Scientist: The target is heat shock factor-binding protein 1 isoform X1 from Condylostylus longicornis: MTDLKSEIGDSDLEQNYSLTSNNPDPKNMQELTIYSNNNLQVQNLLQNVQDKFQSMSDQIISRIDDMGTRIDDLEKSIADLMNQAGVEGPEK

The starting design is a 91-residue minibinder: NLIKDQINQLLTAYKKTVKRVKDFEKDVDRRLKKIIDAGNDSDDVGSKIIFAVKLAEAADVLDELDDLKAEMGDDIDEMKAEIKKLKAQLN

This is the structural model for those sequences.
Amino acid sequence: MTDLKSEIGDSDLEQNYSLTSNNPDPKNMQELTIYSNNNLQVQNLLQNVQDKFQSMSDQIISRIDDMGTRIDDLEKSIADLMNQAGVEGPEK
Amino acid sequence: NLIKDQINQLLTAYKKTVKRVKDFEKDVDRRLKKIIDAGNDSDDVGSKIIFAVKLAEAADVLDELDDLKAEMGDDIDEMKAEIKKLKAQLN
Repeated sequence: MTDLKSEIGDSDLEQNYSLTSNNPDPKNMQELTIYSNNNLQVQNLLQNVQDKFQSMSDQIISRIDDMGTRIDDLEKSIADLMNQAGVEGPEK
Repeated sequence: NLIKDQINQLLTAYKKTVKRVKDFEKDVDRRLKKIIDAGNDSDDVGSKIIFAVKLAEAADVLDELDDLKAEMGDDIDEMKAEIKKLKAQLN
């Protein structure tokens, strides 16, 4: 199988638009192929952004849960102190 | 009498810390819901480009969360140190 990278490079930077759409001109087909590849790259980028957002959302949730755990631990320490001092425990 | 006053000051600092975290959680929920709703409302390319721009908002939330976590961590450590000091005074 021929390697894909050598064949398209020549046309990517020298592209000229053709306004004729009714002729199956090889130049028009090359331009359509480049246009389709660019659309796929944009769609892949958007999918990567979606995946990155999901990862960031998971990190945000996990870090907030960690802070909640530290706050709960502190609440228990305050309750122990108040019990040792004979004072009412903390309110939520 | 002095111990009770110090415990009340500790409870005030604790409640302030809890409120900051709760307010931040509400703000995060609101901001993330806006981003999710924008992505769910449309599947066209225009909507996905808008969603990509809103990804920077999620990064800002993470930065703000890191700052909050550092500040609250310092405050929690100070409160734990005060608790240890007060427990020693009760002995």

Where do they meet?

Colleague: Two binder helices lie along a helical stretch of the target, roughly Leu46 to Ala85, whose exposed face is largely nonpolar. Nothing here is measured; structures and outcomes alike are computed predictions. Each design is compared with the baseline, the best one so far.

Scientist: Does L62V/D77V leave the binder's affinity intact?

Colleague: No, predicted affinity drops. In the binder's second helix, Leu62 rests against target Met56 and Ile60, and Asp77 forms a salt bridge with target Arg70. Valine shortens the first side chain and removes the second's charge. Either could matter, and the variant has no reliable placement to inspect.

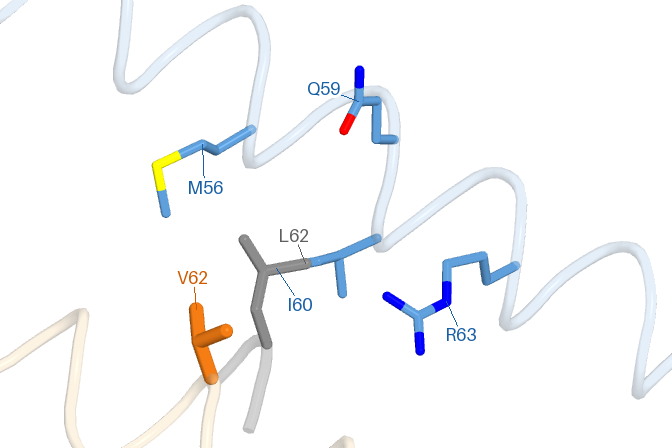
L62V near target Met56, Gln59, Ile60 and Arg63, with the old side chain gray, the new one orange and target residues blue. Here and below, any dashes link polar atoms that lie close in one sampled model; the description keeps to bonds found in a majority of the models.

Scientist: With L11Y, is binding tightened or loosened?

Colleague: Seemingly neither, in the model. Leu11, in the binder's first helix, touches target Met82 and Pro90. Tyrosine keeps both and reaches Lys92, while binder Ile7 loses target Met82. There appears to be room for a ring, but little reward.

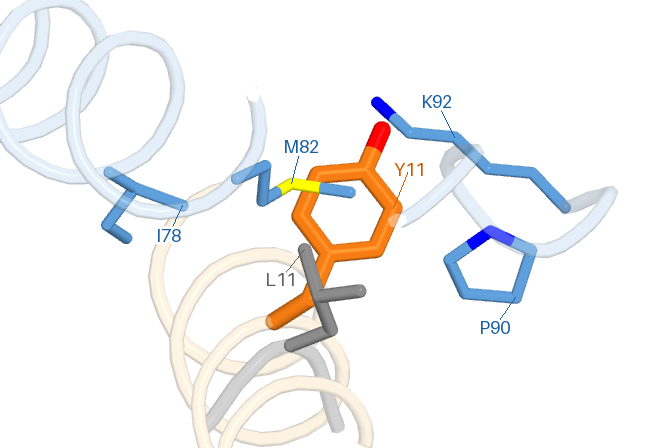
L11Y beside target Ile78, Met82, Pro90 and Lys92.

Scientist: Should M72F be considered a downgrade from the baseline?

Colleague: Yes, a predicted downgrade. Binder Met72, in the second helix, lies against target Met67. A rigid ring may fit less easily than flexible methionine, though the new arrangement is too uncertain to tell.

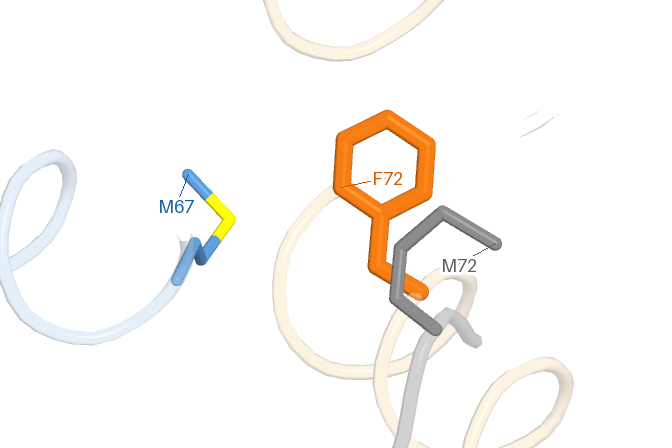
M72F next to target Met67.

Scientist: If L10F/I35T were made, would it lose grip?

Colleague: Yes, its modelled grip loosens greatly. Near opposite ends of the binder's first helix, Leu10 meets target Ile78 and Ile35 meets target Phe53. One gains bulk and the other polarity, but with no dependable structure, neither can be singled out.

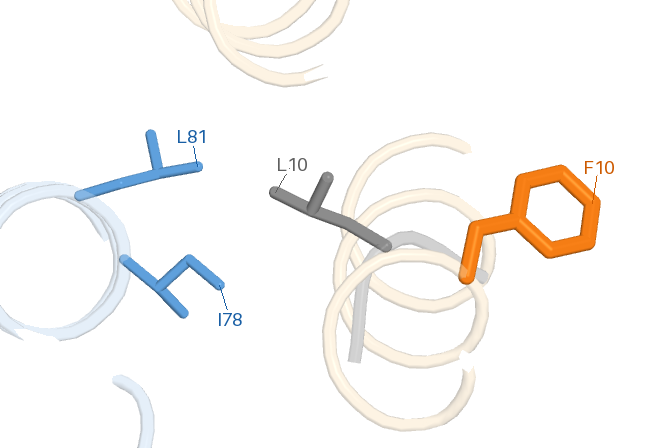
L10F laid onto the baseline's pose, with target Ile78 and Leu81.

Scientist: I'm deciding whether to order K48V. Does it bind better or worse than the baseline?

Colleague: Far better, by prediction, and it becomes the baseline. Lys48, early in the binder's second helix, touches target Leu46. Valine contacts both Leu45 and Leu46, and binder Val45 picks up target Val42. A compact, uncharged side chain probably suits this greasy patch better than lysine does.

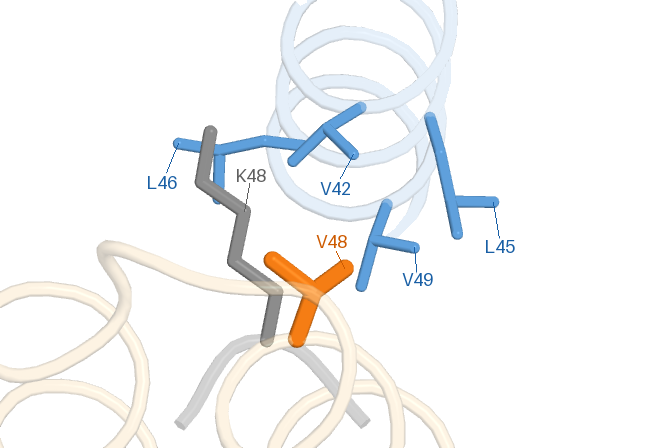
K48V with target Val42, Leu45, Leu46 and Val49, the old binder laid onto the new pose.

Scientist: What happens to binding when this baseline carries L11N?

Colleague: Predicted binding deteriorates sharply. Binder Leu11 covers target Met82, while the asparagine variant cannot be placed with confidence. Since tyrosine is tolerated, the position seems to need a sizeable nonpolar surface, which a small amide lacks.

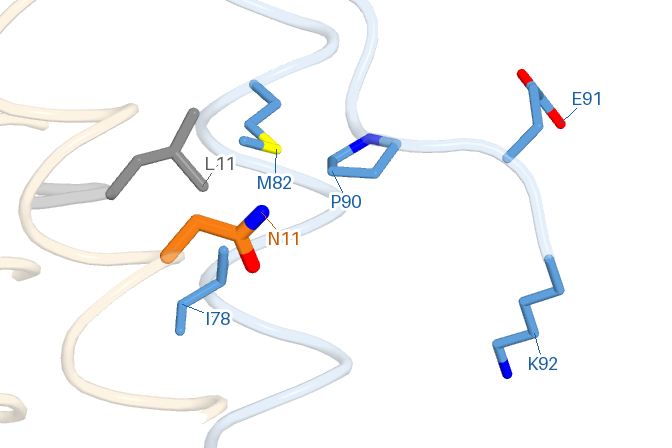
L11N near target Ile78, Met82, Pro90, Glu91 and Lys92.

Scientist: Does K87Q leave affinity intact?

Colleague: Yes, computed affinity is intact. Lys87, near the binder's C-terminus, touches target Asp80, Leu81 and Gln84. Glutamine retains the latter two, so the positive charge looks dispensable. With no gain, the baseline keeps lysine.

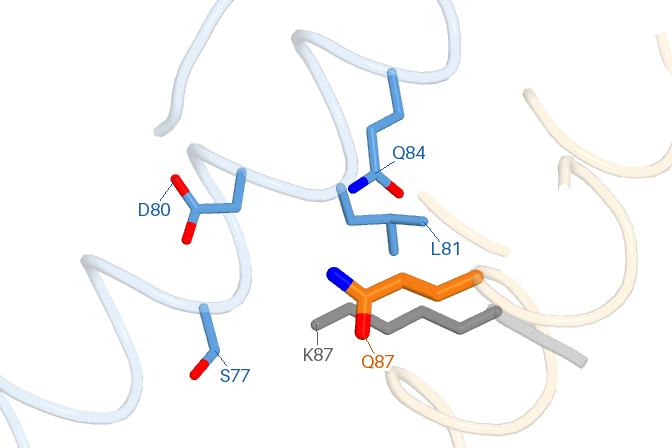
K87Q alongside target Ser77, Asp80, Leu81 and Gln84.

Scientist: With L65F, is binding tightened or loosened?

Colleague: Much loosened, by the look of the prediction. Leu65, midway along the binder's second helix, nestles among target Ile60, Arg63 and Ile64. Phenylalanine trades Ile60 for Met67, which binder Leu68 then loses. The ring may be crowding a snug site.

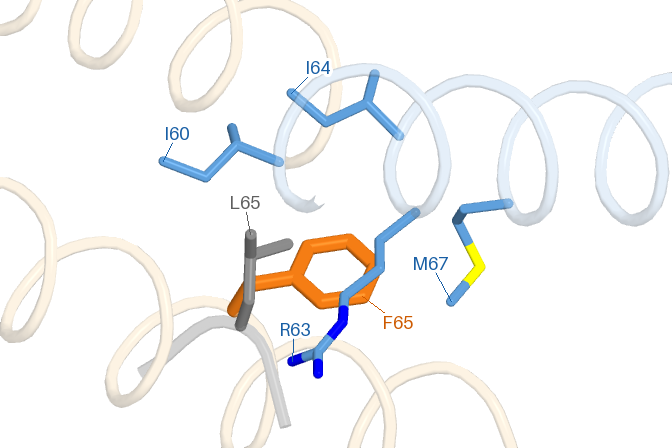
L65F among target Ile60, Arg63, Ile64 and Met67.

Scientist: Would A58V count as a downgrade?

Colleague: Yes, a large one is predicted. Ala58, on the same binder helix, touches target Met56. Valine adds Phe53, but binder Leu32 loses target Ile60 and binder Phe51 loses target Leu46. The extra bulk plausibly pushes neighboring side chains off their partners.

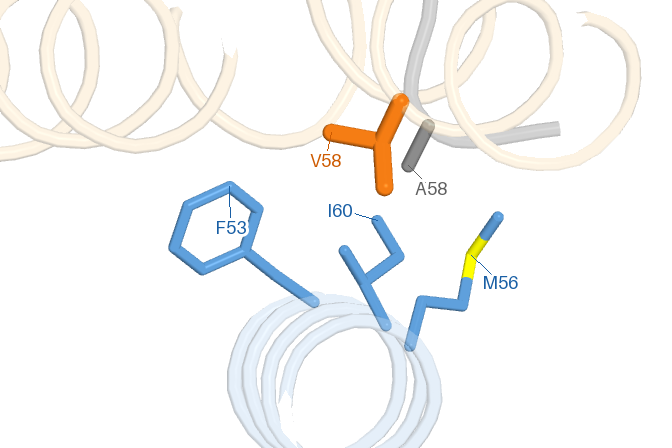
A58V facing target Phe53, Met56 and Ile60.

Scientist: Would L55E lose grip on the target?

Colleague: Yes, its grip is expected to loosen badly. Binder Leu55, a turn before Ala58, contacts target Val49, Lys52 and Phe53. Glutamate forms a salt bridge with Lys52 but gives up the other two. An ion pair apparently cannot replace that hydrophobic packing.

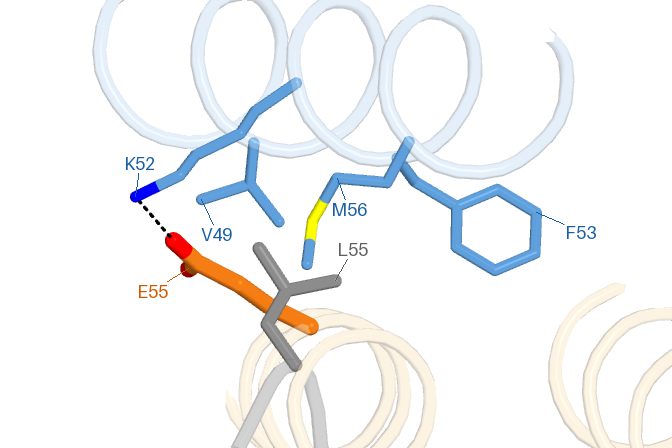
L55E with target Val49, Lys52, Phe53 and Met56.

Scientist: If I order L62F/L65K, will it bind better or worse?

Colleague: Far worse, the model says. These binder leucines share target Ile60 and Arg63 at the center of the interface. The changes bring a bulky ring and a positive charge near that arginine. Either could be responsible, and no trustworthy structure emerges.

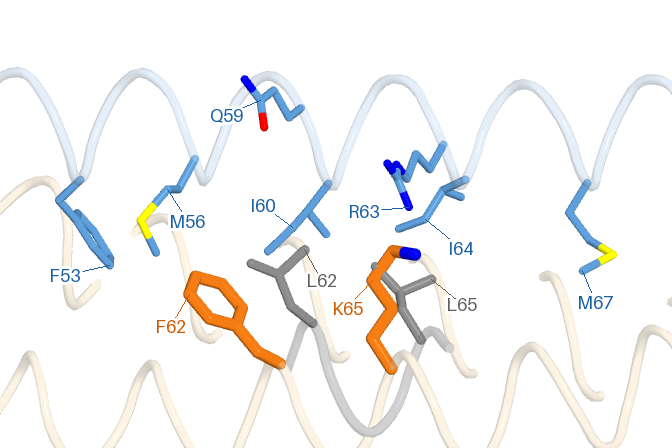
L62F/L65K near target Met56, Gln59, Ile60, Arg63, Ile64 and Met67.

Scientist: What happens to binding with I36T?

Colleague: Predicted binding stays level, so the baseline stands. Ile36, late in the binder's first helix, leans on target Phe53, which threonine only grazes. That contact is probably peripheral.

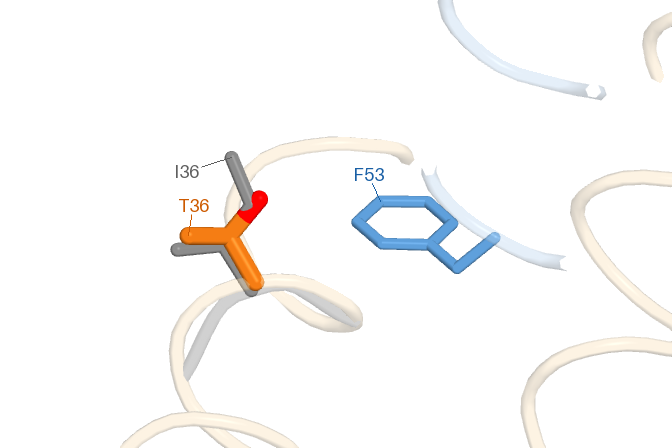
I36T beside target Phe53.

Scientist: Does L62I/K80E leave affinity intact?

Colleague: Predicted affinity actually increases, and both changes join the baseline. Binder Ile62 keeps leucine's contacts with target Met56, Gln59, Ile60 and Arg63. Further along that helix, Glu80 settles against target Leu74, which lysine hardly reaches. Binder Leu55 also gains target Met56, and binder Lys69 forms a salt bridge with target Asp66. The fit may be closer overall, but neither change can take the credit alone.

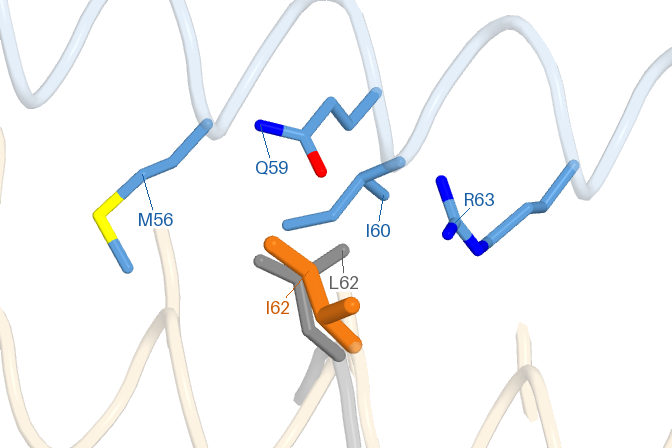
L62I with target Met56, Gln59, Ile60 and Arg63.

Scientist: With F51M, is binding tightened or loosened?

Colleague: Greatly loosened, going by the model. Phe51, a turn past Val48 in the binder, spans target Leu46, Val49, Gln50 and Phe53. Methionine keeps only Val49 and Gln50, and binder Leu32 loses target Phe53 too. The ring's breadth seems to matter, beyond simple greasiness.

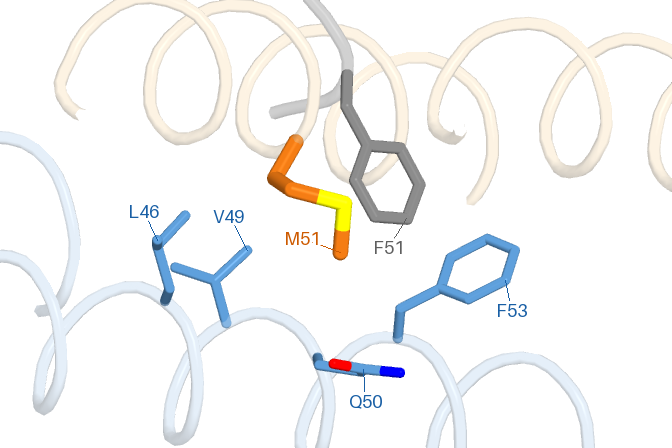
F51M with target Leu46, Val49, Gln50 and Phe53, the old binder laid onto the new pose.

Scientist: Should F51Q/M79I be considered a downgrade?

Colleague: Yes, a steep predicted downgrade. Binder Gln51 retains only target Val49, while binder Ile79 touches target Leu74 just as methionine does. Given F51M, losing the ring is the likelier cause, although M79I is not tested alone.

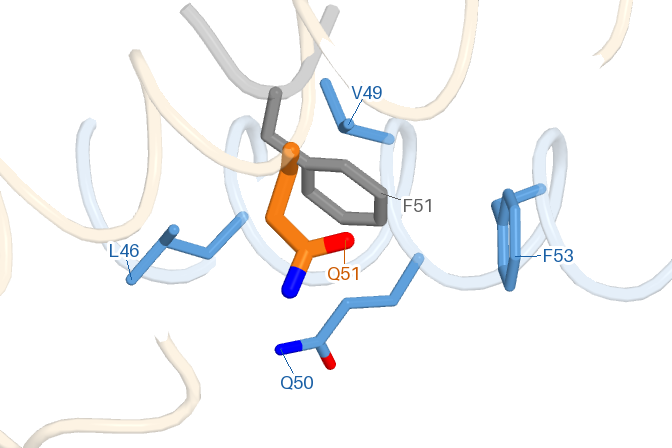
F51Q near target Leu46, Val49, Gln50 and Phe53.

Scientist: Would L11Y lose grip on the current baseline?

Colleague: No, its modelled grip stays the same. Binder Leu11 now contacts target Ile78 and Met82, whereas tyrosine meets Pro90 instead. The contacts don't explain why that comes out even. Leucine stays.

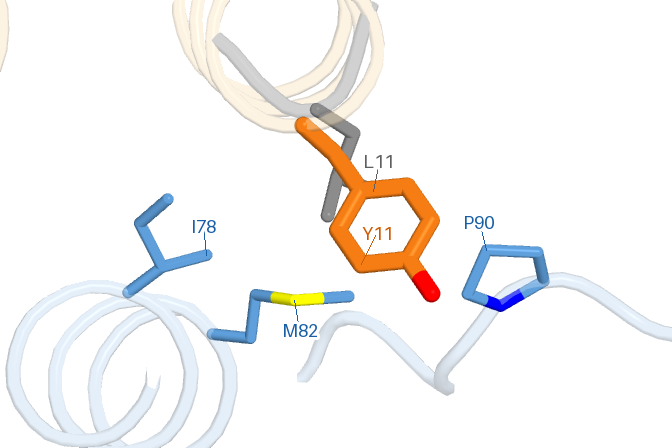
L11Y near target Ile78, Met82 and Pro90.

Scientist: Which design comes out best overall?

Colleague: K48V/L62I/K80E, with a confidently modelled interface and far better predicted binding than the start: NLIKDQINQLLTAYKKTVKRVKDFEKDVDRRLKKIIDAGNDSDDVGSVIIFAVKLAEAADVIDELDDLKAEMGDDIDEMEAEIKKLKAQLN

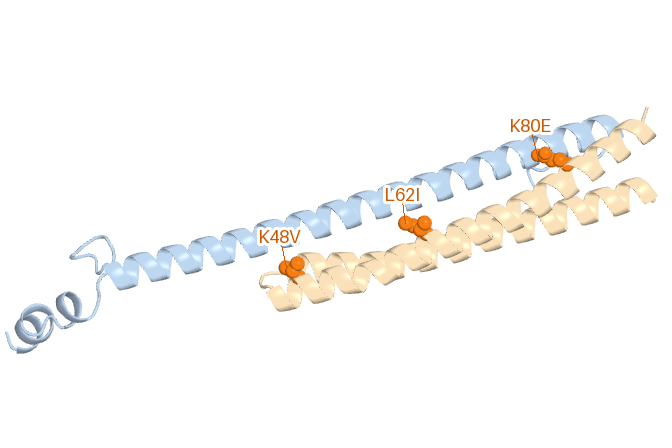
The final complex, with the target pale blue, the binder pale orange and side chains that differ from the start as orange spheres.

Scientist: So what does this target want from a binder?

Colleague: The predictions favor a closely fitted nonpolar stripe. On the binder, that means compact valine at 48 against target Leu45 and Leu46, a broad ring at 51, leucine at 55 by target Val49 and Phe53, and small alanine at 58. Around target Ile60, they favor isoleucine at 62, supported only together with Glu80, and leucine at 65. Methionine suits 72, and 11 takes leucine or tyrosine.

Binder Asp66, Lys69 and Asp77 supply salt bridges whose individual worth is untested, while 36 and 87 tolerate neutral polar replacements. The predictions argue against extra bulk at 58, 65 or 72, removing the ring at 51, and putting a small amide at 11 or a negative charge at 55.